Mutations in a minibinder designed against the dioxygenase BphC

Our target is BphC, the manganese-dependent 2,3-dihydroxybiphenyl 1,2-dioxygenase of Geobacillus genomosp. 3: MTAEIAKFGHIALITPNLEKSVWFFRDIVGLEEVDRQGDTIFLRAWGDWEHHTLSLTPGNRARVDHIAWRTKRPEDVETFAEQLKAKGTEVQWIEPGEEKGQGKAIRFRLPNGYPFEIYYDVEKPKAPEGKKSRLKNNVYRPSYGIAPRRIDHVNVWTTNPSEIHQWLKDNMGFKMREYIRLNNGFVAGGWMSVTPLVHDIGVMVDPKGQPNRLHHFAYYLDNVTDILRAADILREHDITIEMGGPGRHGISQAFFLYVKDPGSGHRLELFSGGYLIFDPDWEPIEWQEHELQEGLIWYGPEMKPGGPMDDTTEC

Our starting design is a minibinder of 105 residues: SPEVRQMLQRIEQLLQRARERIERGDLDEAIEELLRALREILQALREALERNPEDERVRMMLYRLLWAIALARMVIRGGDYDEAIRWLMELLREILQALEEALES

Every structure and binding effect described here is predicted by computation, and none is measured.

The binder meets the target with its third and fourth helices. Its Trp67 and Met74 lie on a hydrophobic patch that includes the target's Leu182, Met204, Val205 and Leu292, and the surrounding target loops offer prolines and polar side chains. We compare each mutant with the baseline, meaning the best design so far.

We begin with p.Glu94Gln, in helix 4, where the glutamate only grazes the target's Lys208. The mutation is predicted to weaken binding, so we keep the baseline. Glutamine makes the same marginal contact, and a few contacts even appear elsewhere. Perhaps the cost lies in losing a longer-range attraction to the lysine.

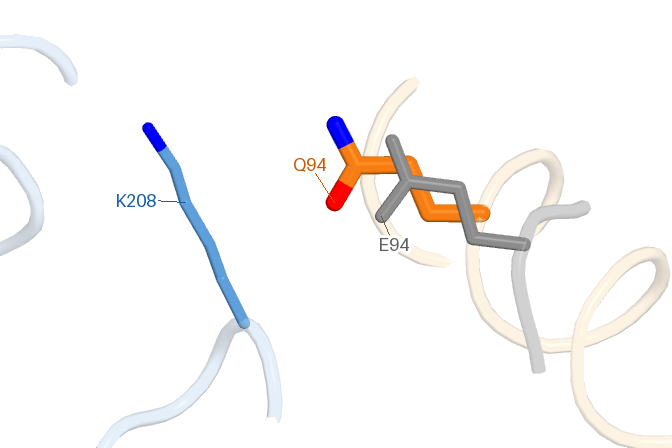
Close-up of p.Glu94Gln with target Lys208, showing the old side chain in gray, the new one in orange and the target in blue. Only one of the repeated predictions is pictured each time, with dashes for its possible hydrogen bonds; the text counts only contacts that most of the models share.

On helix 3, p.Val75Lys replaces a valine that rests against the target's Pro305. This is expected to hurt, and valine stays. The model cannot place the mutant reliably, but a charged side chain plausibly sits poorly against a nonpolar proline ring.

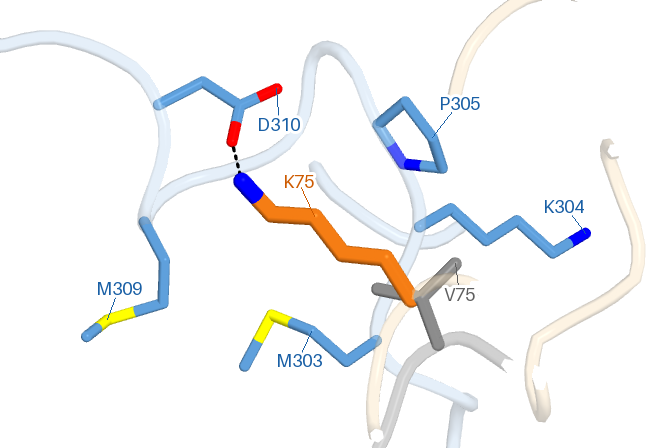
The p.Val75Lys mutation with target Met303, Lys304, Pro305, Met309 and Asp310.

Take that same valine beside Pro305 and make p.Val75Leu. This mutant is more likely to bind, by the model, and becomes the baseline. Leucine keeps the proline contact and also reaches the target's Met309, which suggests room for a somewhat larger hydrophobic group.

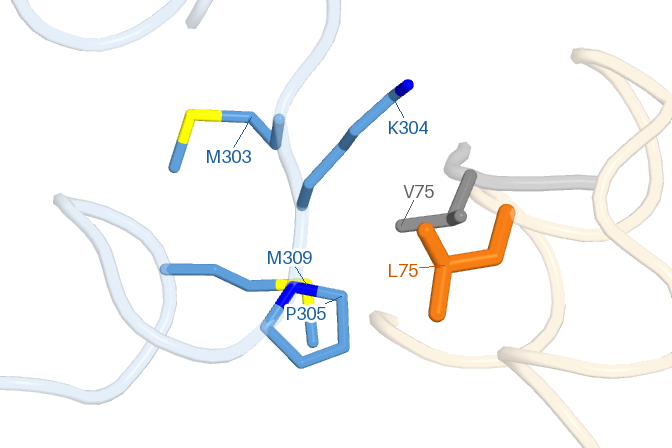
The p.Val75Leu mutation with target Met303, Lys304, Pro305 and Met309.

Next door, p.Met74Gln changes a methionine nestled among the target's Leu292, Gln293, Leu296 and Met303. It is predicted to be strongly deleterious, and we set it aside. There is no trustworthy structure to inspect. Glutamine is similar in length, so the likely problem is putting a polar amide into mostly greasy surroundings.

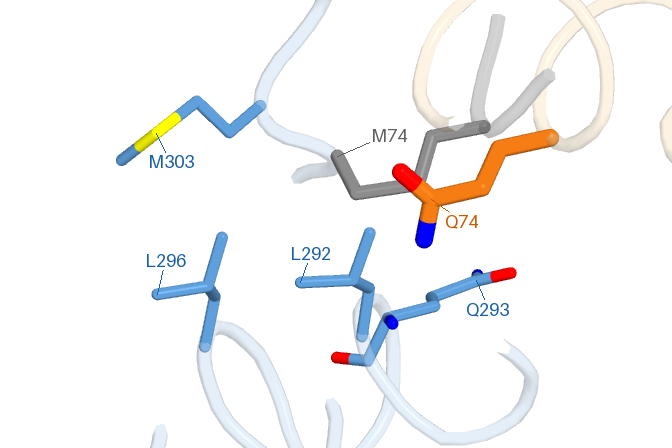
The p.Met74Gln mutation among target Leu292, Gln293, Leu296 and Met303.

Now consider a pair, p.Arg77Ser and p.Trp87Leu. The arginine, on helix 3, brushes the target's His290, Gln293 and Glu294. The tryptophan, on helix 4, contacts target Pro207, Pro305, Met309 and Asp310, and hydrogen-bonds to that aspartate. Together the mutations are predicted to diminish binding sharply, and neither is kept. The mutant's placement is uncertain. Losing the broad aromatic ring is a reasonable suspect, though we cannot separate it from losing the arginine.

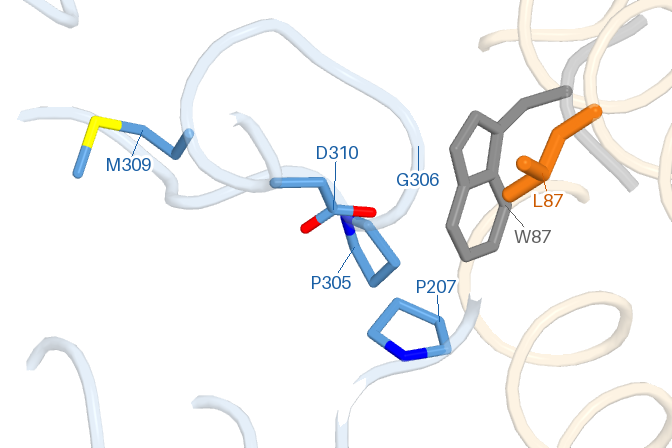
The p.Trp87Leu mutation with target Pro207, Pro305, Gly306, Met309 and Asp310.

With p.Leu66Trp and p.Ala70Phe, we change two helix 3 residues that touch the target's Asn184 and Glu289, respectively. The pair is expected to hurt a great deal, so the baseline stands. No dependable bound arrangement emerges. One or both rings may be too bulky for the helix to settle against the target.

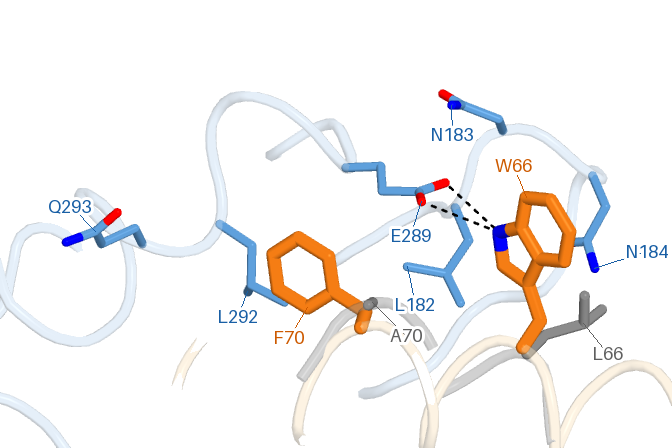
The p.Leu66Trp and p.Ala70Phe mutations with target Leu182, Asn183, Asn184, Glu289, Leu292 and Gln293.

The next mutant combines p.Gly78Arg and p.Trp87Phe. The glycine, near the end of helix 3, scarcely reaches the target's Glu302, while the tryptophan still spans target Pro207, Pro305, Met309 and Asp310. This combination is predicted to strengthen binding, and both mutations join Leu75 in the baseline. Arg78 forms a salt bridge with Glu302 and hydrogen-bonds to the target's Gln293 and the backbone of its Met303. Phe87 gives up Pro207 and the hydrogen bond to Asp310 but retains the other packing. The new polar links may explain the gain, although this pair alone cannot assign credit.

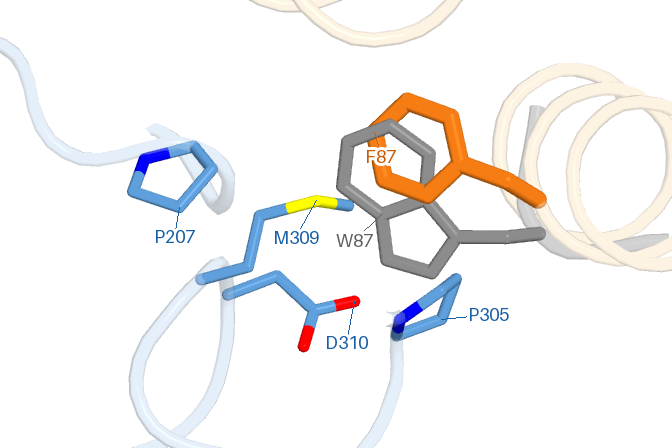
The p.Trp87Phe mutation with target Pro207, Pro305, Met309 and Asp310.

What about p.Ala70Val together with p.Phe87Trp? The alanine now lies against the target's Leu182 and Glu289, and the phenylalanine against its Pro305, Met309 and Asp310. By the model, this mutant is much less likely to bind, and we keep neither change. Tryptophan recovers its earlier contacts. Valine touches target Glu289 and Leu292, while the binder's Leu66 loses target Asn184 and Phe186. A branched side chain at position 70 may nudge the helix out of place, but its effect is not isolated.

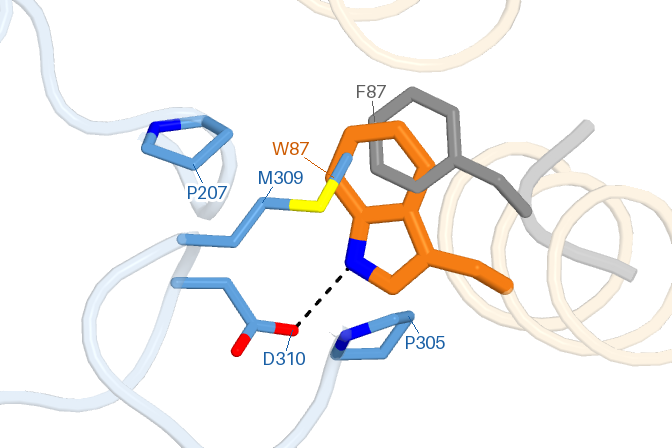
The p.Phe87Trp mutation with target Pro207, Pro305, Met309 and Asp310.

On its own, p.Arg78Met replaces the arginine that links to the target's Gln293, Glu302 and Met303. The change is predicted to be deleterious, so arginine remains. Methionine still leans on Gln293 and Glu302, but the hydrogen bonds and salt bridge are gone. Packing alone seems a poor substitute at this polar spot.

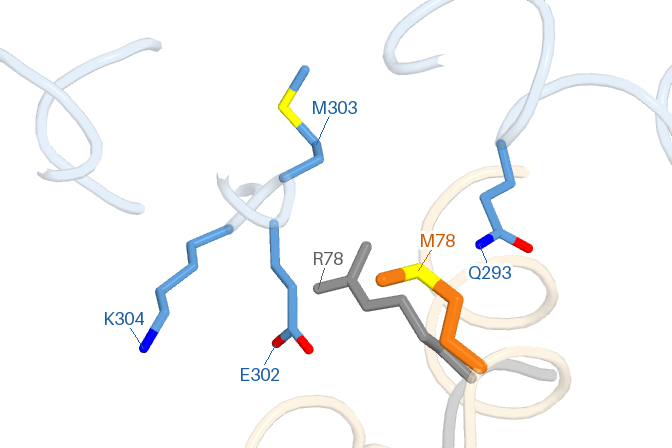
The p.Arg78Met mutation with target Gln293, Glu302, Met303 and Lys304.

In p.Arg78Ser, the same arginine, with the same three partners, gives way to a small polar residue. This is predicted to weaken binding greatly and is not carried forward. Serine hardly reaches target Gln293 or Glu302, so it is probably too short to provide either the bonds or the packing.

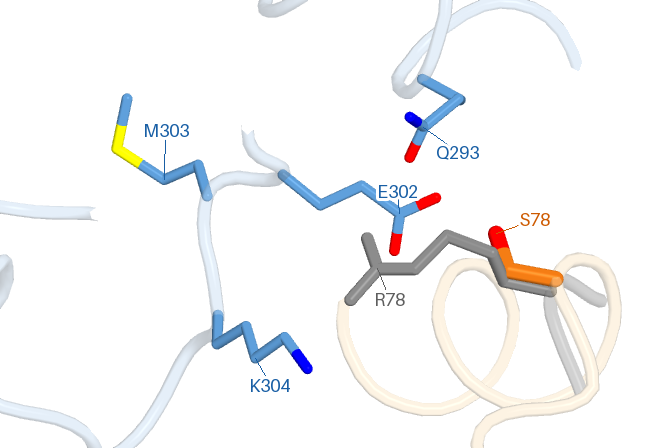
The p.Arg78Ser mutation with target Gln293, Glu302, Met303 and Lys304.

Toward the other end of helix 3, p.Met60Ala shortens a side chain that touches the target's Thr159. It is predicted to boost binding, and Ala60 enters the baseline. Alanine still touches Thr159 and nothing new forms, so the contacts do not explain the gain. Alanine's preference for helices might contribute.

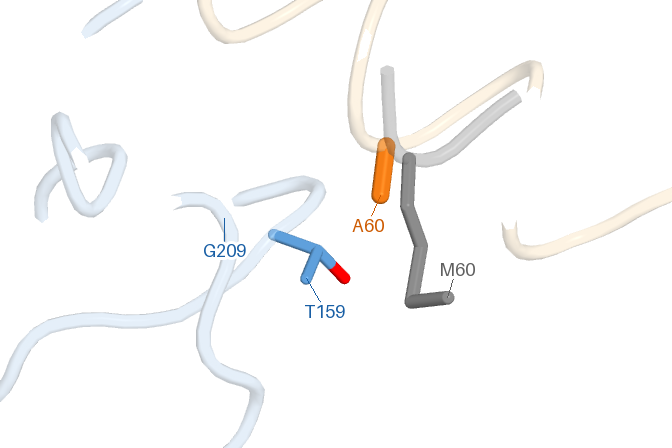
The p.Met60Ala mutation with target Thr159 and Gly209.

Now we pair p.Arg73Lys with p.Arg78Asn, both on helix 3. Arg73 makes a salt bridge with the target's Glu289, and Arg78 holds its links to target Gln293, Glu302 and Met303. The pair is predicted to be roughly neutral, leaving the baseline unchanged. Lysine only skims Glu289, and both salt bridges disappear, yet asparagine still hydrogen-bonds to Gln293 and rests against Glu302. Recall that methionine and serine both lack that hydrogen bond. It may matter more than charge at position 78, though the two mutations could also offset each other.

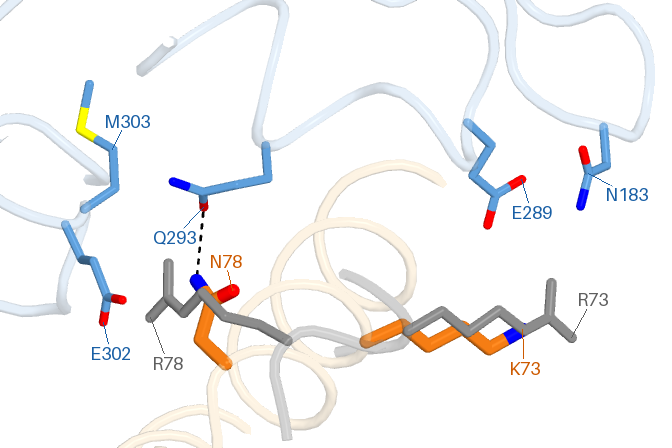
The p.Arg78Asn and p.Arg73Lys mutations with target Asn183, Glu289, Gln293, Glu302 and Met303.

With p.Ala60Asn, we return to the alanine touching the target's Thr159. This is expected neither to help nor to hurt appreciably, and alanine stays. Asparagine keeps the contact and adds a hydrogen bond to the threonine. Any benefit may be cancelled by the cost of shedding water or by asparagine's poorer fit in a helix.

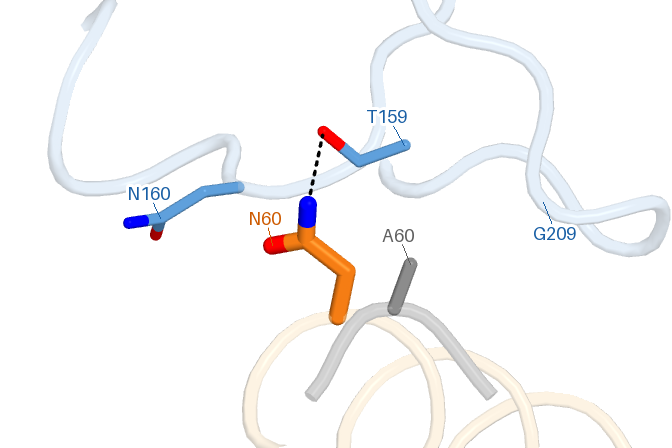
The p.Ala60Asn mutation with target Thr159, Asn160 and Gly209.

One helical turn along, p.Arg64Gln changes an arginine that contacts the target's Pro207 and Lys208 and hydrogen-bonds to the proline's backbone. Predicted binding is about the same, so we retain arginine. Glutamine preserves those interactions and also touches target Gly209, suggesting that a neutral hydrogen-bond donor is enough here.

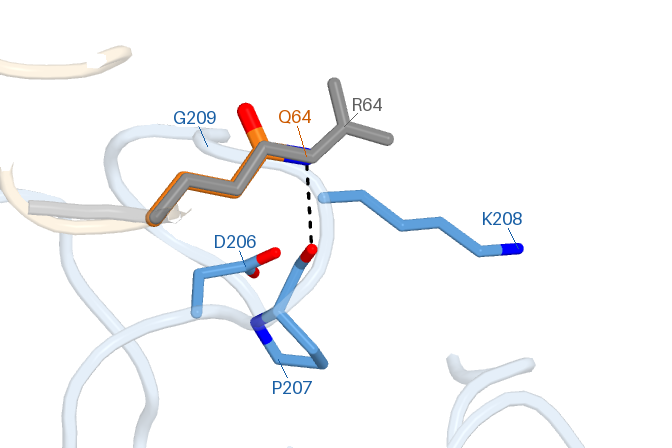
The p.Arg64Gln mutation with target Asp206, Pro207, Lys208 and Gly209.

The best design overall carries p.Met60Ala, p.Val75Leu, p.Gly78Arg and p.Trp87Phe. By the model, it is far more likely to bind than the start, and its interface is predicted with confidence.

Here is its sequence: SPEVRQMLQRIEQLLQRARERIERGDLDEAIEELLRALREILQALREALERNPEDERVRAMLYRLLWAIALARMLIRRGDYDEAIRFLMELLREILQALEEALES

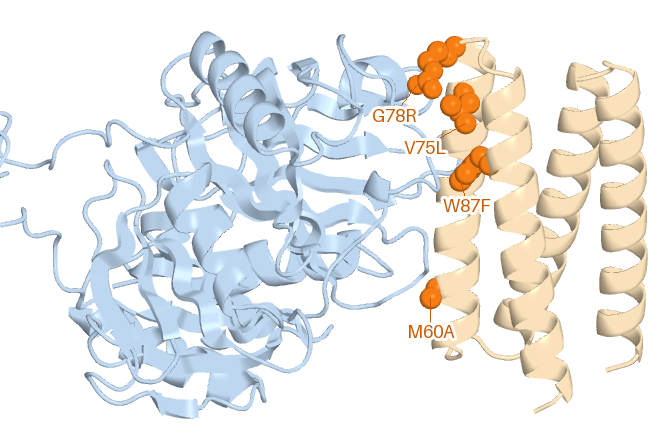
The whole final complex, with the target in pale blue, the binder in pale orange and side chains that differ from the start as orange spheres.

So what does this target want from a binder? The predictions favor a hydrophobic center on helix 3. Trp67, never varied here, lies across the target's nonpolar patch, with Met74 against target Leu292 and Leu75 against target Pro305. From helix 4, an aromatic ring at position 87, phenylalanine in the best design, covers that same proline.

Around this center, the predictions favor a polar side chain at binder position 78 that can hydrogen-bond to target Gln293 and reach Glu302, and a donor at position 64 for the backbone of target Pro207. At position 60, alanine is sufficient and asparagine does about as well. They argue against glutamine at 74, lysine at 75, methionine or serine at 78, and glutamine in place of Glu94. Extra bulk at 66 and 70, and smaller replacements such as Ser77 with Leu87, also look best avoided, though that evidence comes only from paired mutations.